Q: The target is an archaeal glycosyltransferase family 4 protein: MKLLVLTSRYTATRDIISEDFGRQTRLFSALAKRGHTIHFYCADYRKRESRNTTLHGIKVLIRPFGIFSAAGFCSGLVRQLRKEWYDALVATSDPLWGVVGRWAARKAGTRLVYDLHDNYETYATYSLPFMHVLERKAIRDADAITTVSHSLGRKIAPMRKENVFVAENGADMKLFRPLPRERCRKALGLPARAKLIGYMGSIQRSQGIDVLLEAFAGLRKDNPDLLLVIAGRFYGDEEKYLELTQEGVRYLGSLNQGEVVKLINACDAVVVPNRKNAFTEYCFPYKVVEYMACNVPIVATRVGDVALLLSRFKESLCEPDDAEGMAAALKRQLGKGRIPYRKHVRGNTWDAVAGEFEKALAVIGRRGKSGPVKGKGF

The starting minibinder is: SGYDNPEFRKFLRYLLEHGTPREIRDSFIIVLYFYPFFFEDDDDVTDEELRSFYSAKRFMLRYLRENFG

In silico complex, binder last:
């Protein structure tokens, strides 16, 4: 099929084009390899550039988006849809593009797929006035919706008649794999004989680091040689950062992916201590998948799709906001060697995600194209 | 009425309490220029939705005139 993808240039503060980053580049590159023609219509609200480029065989149309260029961006989108025959417009990365995408698709008579990276109700753009009404219309009227998680799919399905498909995120199974623990400890300068608990990710209260620190302190009373190793970037309250100086806690700073893989494999257990909130309940738990790929014992809170991923490994689960329960789960998991998680996530590749996304595209092909909306202007 | 619309009131409260004068002006200009695509140039808009948008539009235009010339 031929797809125009409406997306922001930036995700998680990173430039998806120049850095070759994000779900957009990975998913749609995989679709291009499967024989689809992919063009990006890419909103640039930082550099405000107007230029064309290519990425992995994808034609990328970068267009400025700001106070004085937003109207031109939207008119240009409709013009692009009319200039070239597209089987679908895919709106992704932000709820604003769901709203713009619905409008543009109706004006051009193009089919719409609305791709949900996250619970967009948690995004800053959702706080703009009338977004609740406008985005609800996008969810109602898209020809198909893809959701990044099963929990998000369950949230969205009641809001429309049909055609909600789960297209998760892929994981790098070549990078995330079991490695010899002793070699990884040596490479990172970690003690050869200590029991190690690992945390990798944002250092902030919404990720539950404070609950983990409390659980660790409790465990250390009976196990004074136990170590907690933390890697990632600090966000949030300064008072939380002071707790990283407690005895047995070692902060390694921000690590690249190769170093993260070594740290996972160096640990006796790894933790995903997420609190339950409107973001974590519906996100794709990519850390749990990456940890499962390494076969290292996991302790993860029962939030969103985590329970589904670990349904065969219930001893890996604990309740959110329960430091005593987390400590008990850690005590169980620290006594275990490698756990055969990997075989349950080996298939979570970007090619497999592209195959799931194609199920939404198949529905578009059966329904044919919408006629032009009889218009009020444009 | 769009002035009584709870979503618009929440937007206004946050913006007026936390925004700089420039942030307030720019936010209102974005809504005034950009949102007509979704309310005025769309054949699937209820009378209540249109009334709410026009009431918000009148408020923002008056605010801009009175505070920014």

A: All structures and binding outcomes here are computed predictions, not experimental measurements.

Q: What does the binder mutation F37L do? F37, in helix 2, rests against the target's A71, W103 and F378.

A: Computed binding holds about level, so the starting design stays. Leucine trades A71 and F378 for C74, keeping the packing and backbone hydrogen bond with W103, which may be what matters most.

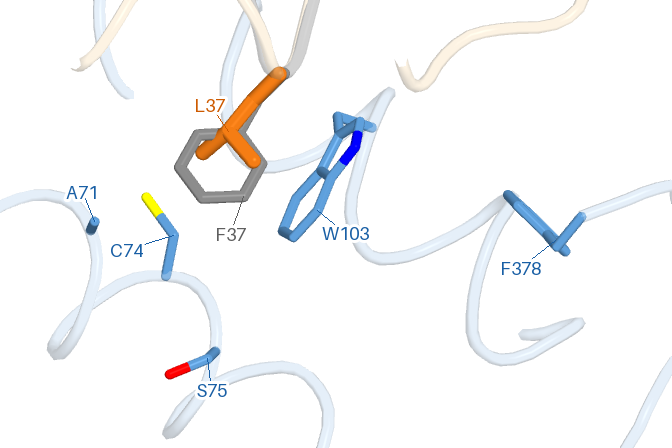
F37L beside target A71, C74, W103 and F378, with the old side chain gray, the new one orange and the target blue. The close-ups each come from a single predicted structure, whose polar contacts are dashed; the text goes by what most predictions agree on, which may be fewer bonds.

Q: And F34I? In the same helix, F34 touches target F65, A70, C74, L96 and V100.

A: Computed binding goes up, making this the best design so far. Isoleucine keeps only A70 and C74, but binder Y33, F37 and D41 gain packing against target I67, C74 and K107, respectively, while D41 loses a backbone hydrogen bond to target W103. A smaller hydrophobic side chain may let its neighbours settle closer.

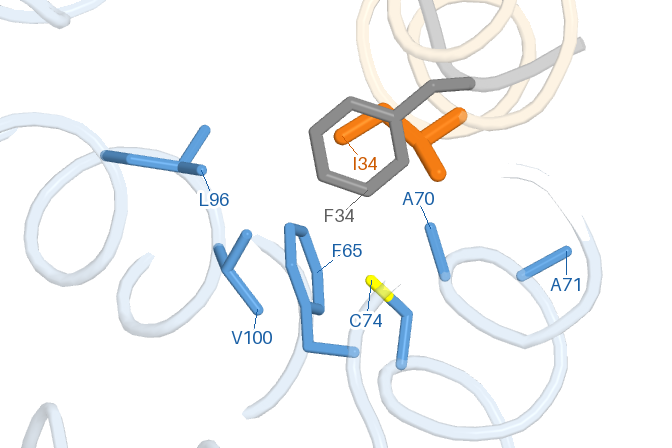
F34I among target F65, A70, C74, L96 and V100.

Q: Binder Y33, also in helix 2, now leans on target I67. What happens with Y33Q?

A: Computed binding goes up sharply, and the mutation is kept. Glutamine hydrogen-bonds to the target backbone at I67, A70 and A71, and packs against A71. Its amide can both donate and accept hydrogen bonds, which probably suits the exposed backbone where this loop enters a helix.

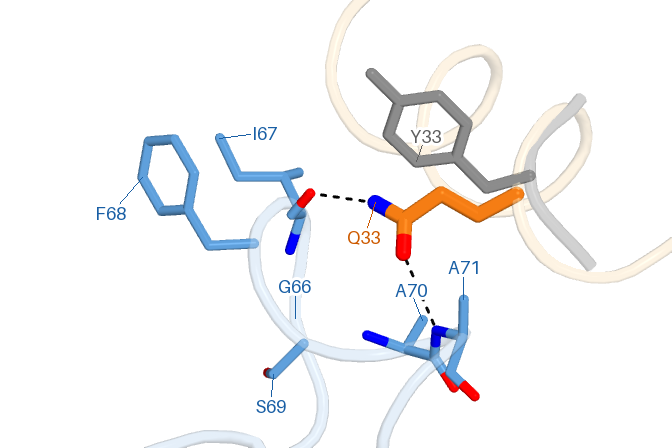
Y33Q beside the target stretch from G66 to A71.

Q: What about F37L, F38W and A56V together? F37 touches target A71, C74 and W103; F38 touches V99, V100, W103 and L134; and A56, in helix 3, touches F130.

A: This mutant's computed binding goes down, so it is dropped. W38 and V56 keep the same partners, but L37 loses A71, and binder D41 loses its hydrogen bond to W103. Since F37L was tolerated earlier, added bulk at 38 or 56 may be responsible, though neither is isolated.

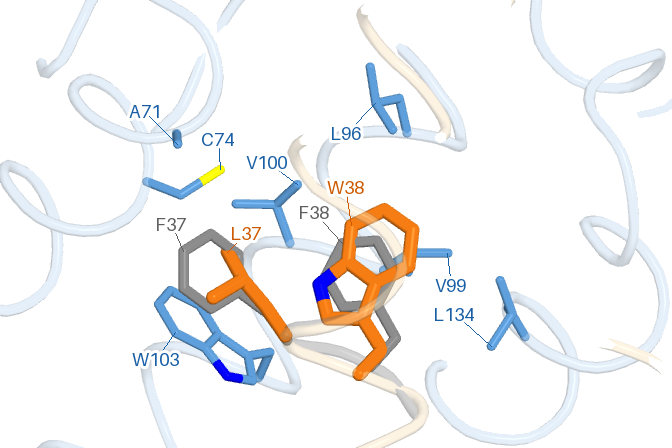
F38W and F37L near target C74, V99, V100, W103 and L134.

Q: How do F11S, Y14H and F37I fare? In helix 1, F11 covers target S127, L128 and P129, and Y14 meets S127. F37 still touches A71, C74 and W103.

A: Together they send computed binding down, and none is kept. Serine and histidine only graze the target loop, while isoleucine retains just W103. Thinner packing at both sites is a plausible cause.

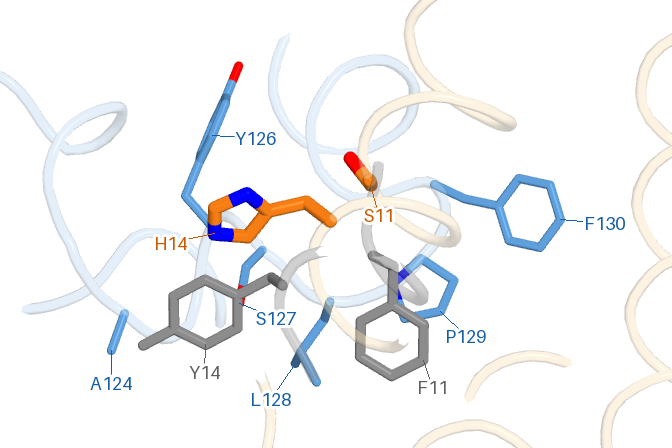
F11S and Y14H along the target loop around S127, L128 and P129.

Q: And I30K, Y35N and F39L, all in helix 2? I30 contacts target F65, G66, I67 and A70. Y35 hydrogen-bonds to the backbone of target P129 and, like F39, lies against F130 and L134.

A: Computed binding goes down steeply, and the mutant is discarded. It has no reliable predicted placement, so its contacts are unknown. Putting charged, polar or smaller side chains against these greasy patches probably costs too much hydrophobic burial.

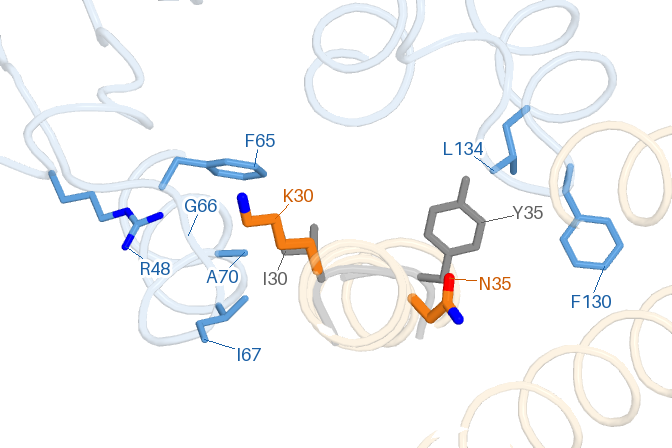
I30K and Y35N, overlaid on the earlier design's pose, near target F65, I67, F130 and L134.

Q: What does F53Y do? F53, in helix 3, only brushes target F130.

A: It leaves computed binding about the same and is not adopted. Tyrosine also just brushes F130, so its hydroxyl seems to add little.

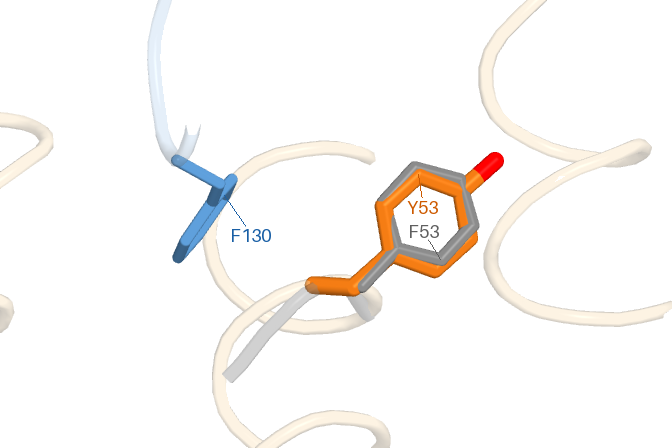
F53Y near target F130.

Q: Its neighbour S52 does pack against target F130. What about S52E?

A: Again computed binding hardly moves, and serine stays. Glutamate keeps that contact but gains no salt bridge, which may explain the indifference.

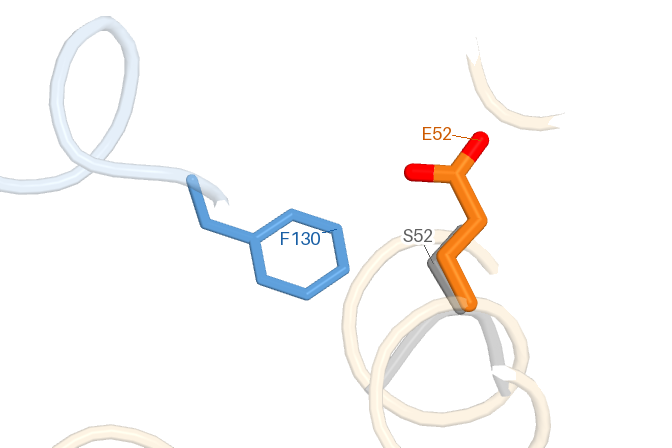
S52E beside target F130.

Q: And V45Y? V45, in the binder loop before helix 3, just reaches target K137.

A: Computed binding goes down, so valine stays. Tyrosine hydrogen-bonds to target R102 and packs against L134 and K137, yet binder N5, E7 and D41 lose packing with target F130, H132 and K107. Fitting the ring may cost more elsewhere than it gains locally.

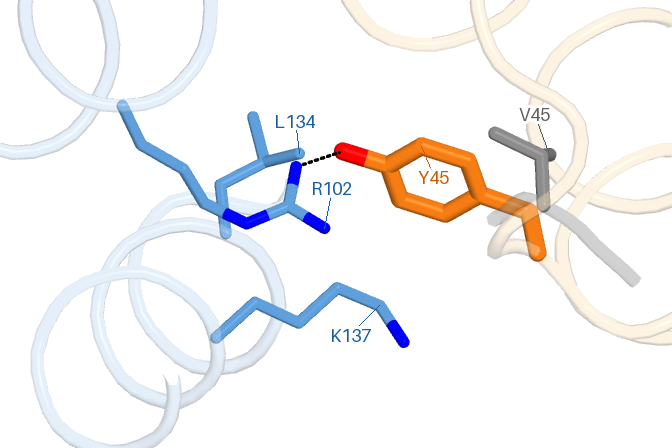
V45Y among target R102, L134 and K137.

Q: Binder E49, in helix 3, forms a salt bridge with target K137. What comes of E49F?

A: Computed binding goes down a long way, and the mutation is rejected. Phenylalanine reaches target F130 and V133, but the salt bridge is gone, binder F39 loses F130, and binder D44 loses its backbone hydrogen bond with K137. The rigid ring may disturb its neighbours too much to repay the lost ion pair.

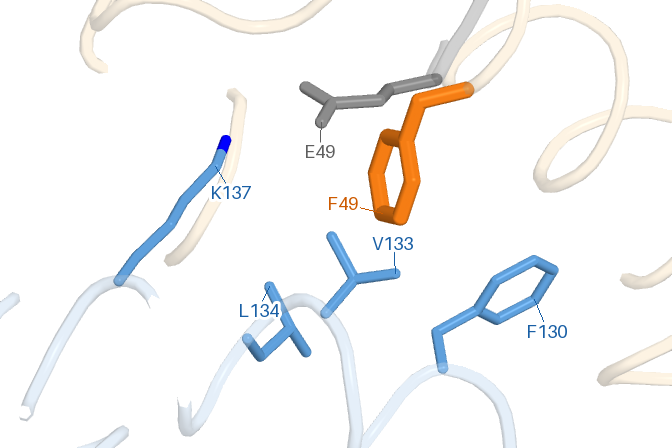
E49F near target F130, V133, L134 and K137.

Q: What about F59D? F59, further along helix 3, has no lasting contact with the target.

A: Computed binding goes up greatly, giving a new best design so far. Aspartate has no lasting contact either. Elsewhere, binder E7 gains a hydrogen bond to the backbone of target F130, while some helix 1 packing is lost. The effect may be indirect, and the contacts do not explain its size.

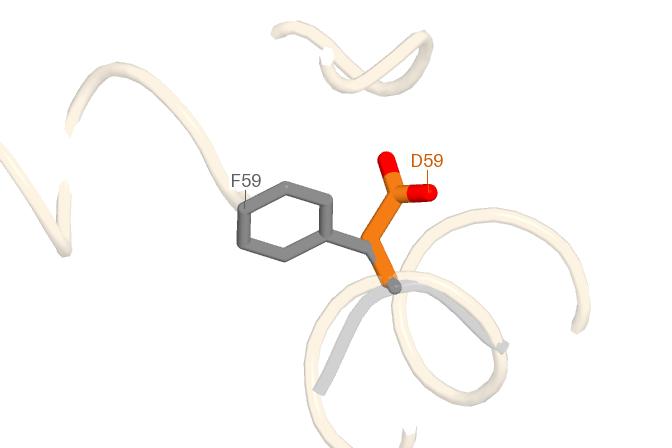
F59D, with no target residue close enough to draw.

Q: With D59 in place, what does F53Y do? F53 still only skims target F130.

A: Computed binding is essentially unchanged, so phenylalanine stays. Tyrosine skims F130 too, and binder I34 picks up target L96, apparently to little effect.

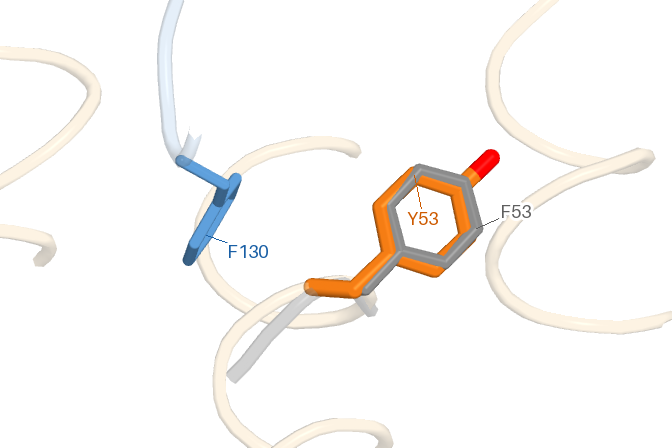
F53Y alongside target F130.

Q: How about F11R, F39W and E49R? F11 lies on target S127, L128 and P129, F39 lies on F130 and L134, and E49 pairs with K137.

A: They drive computed binding far down and are discarded. The binder shifts on the target. R11 forms a salt bridge with target E121 but leaves L128 and P129, W39 loses L134, and R49 sits near the target's positive K137 and R140. Repulsion and lost packing could both contribute.

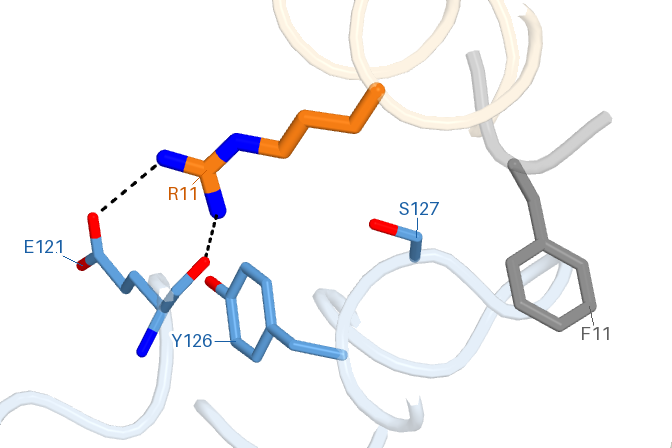
F11R near target E121, Y126 and S127, with the old binder overlaid on the new pose.

Q: Binder I34 touches target A70 and C74. What happens with I34W?

A: Computed binding goes down heavily, so isoleucine stays. Tryptophan contacts target F65, A70 and L96, but binder Q33 loses its hydrogen bonds to the A70 and A71 backbone, and binder I30 loses A70. The large ring probably wedges the helix away, consistent with isoleucine outdoing phenylalanine here.

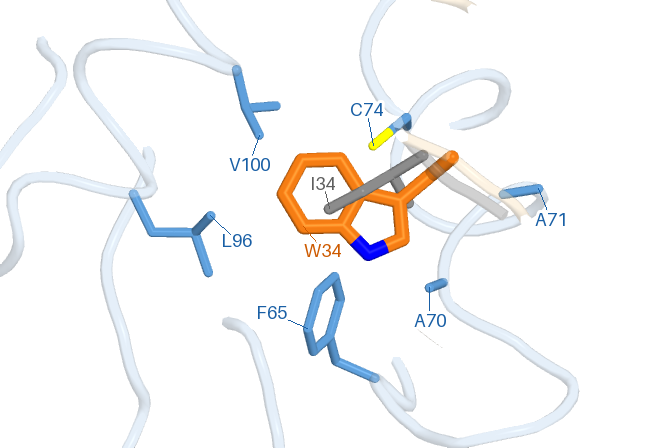
I34W among target F65, A70, A71, C74 and L96.

Q: And F28M, E49L and F53Y? F28, in helix 2, has no persistent target contact, E49 pairs with target K137, and F53 grazes target F130.

A: With these, computed binding goes up, and all three join the best design so far. Leucine exchanges the salt bridge for packing against target F130 and V133, while contacts at 28 and 53 are unchanged. Unlike phenylalanine at 49, it leaves binder F39 and D44 with their partners, so it may fit better. F53Y alone was neutral, but no single mutation can take the credit.

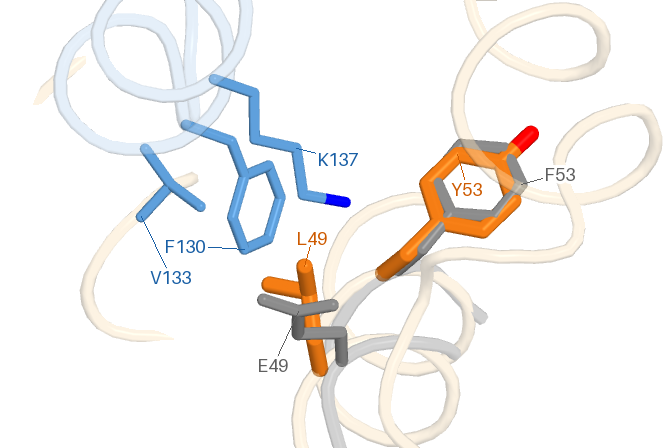
E49L and F53Y near target F130, V133 and K137.

Q: What do I29V, I34Q and L49F do? I29, in helix 2, touches target I67; I34 touches A70, C74 and now L96; and L49 touches F130 and V133.

A: Computed binding goes down drastically, and none is retained. The predicted placement is too uncertain to read contacts from. A polar amide in the hydrophobic site at 34 and the previously unfavourable ring at 49 are both plausible causes.

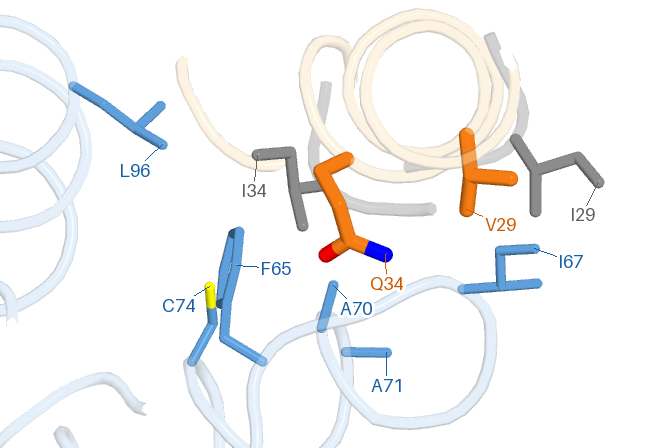
I34Q and I29V near target I67, A70, C74 and L96.

Q: Which design is best overall?

A: The one carrying F28M, Y33Q, F34I, E49L, F53Y and F59D. Its computed binding is far above the start's, and its interface is confidently predicted.

Its sequence is: SGYDNPEFRKFLRYLLEHGTPREIRDSMIIVLQIYPFFFEDDDDVTDELLRSYYSAKRDMLRYLRENFG

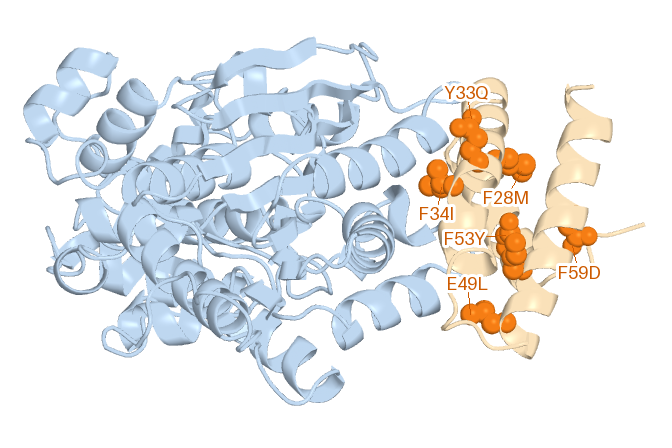
The final complex, with the target pale blue, the binder pale orange and side chains that differ from the start as orange spheres.

Q: What does this target want from a binder?

A: The predictions favor a largely hydrophobic helix 2, with I30 against target F65 to I67, a compact isoleucine at 34 against A70 and C74, and F37 and F38 around W103. Leucine is tolerated at 37. Glutamine at 33 adds valuable hydrogen bonds to the target backbone.

Binder F11, Y35, F39 and L49 cover the target's hydrophobic stretch from L128 to L134, while the acidic binder loop D41 to D44 pairs with target R102, R106, K107 and R140. These roles rest on modelled contacts or combined mutations. Away from the interface, aspartate is preferred to phenylalanine at 59.

The predictions disfavor aromatic rings at binder positions 34, 45 and 49. Less certainly, they argue against swapping the hydrophobic anchors for polar residues, or placing positive charge near target K137 and R140.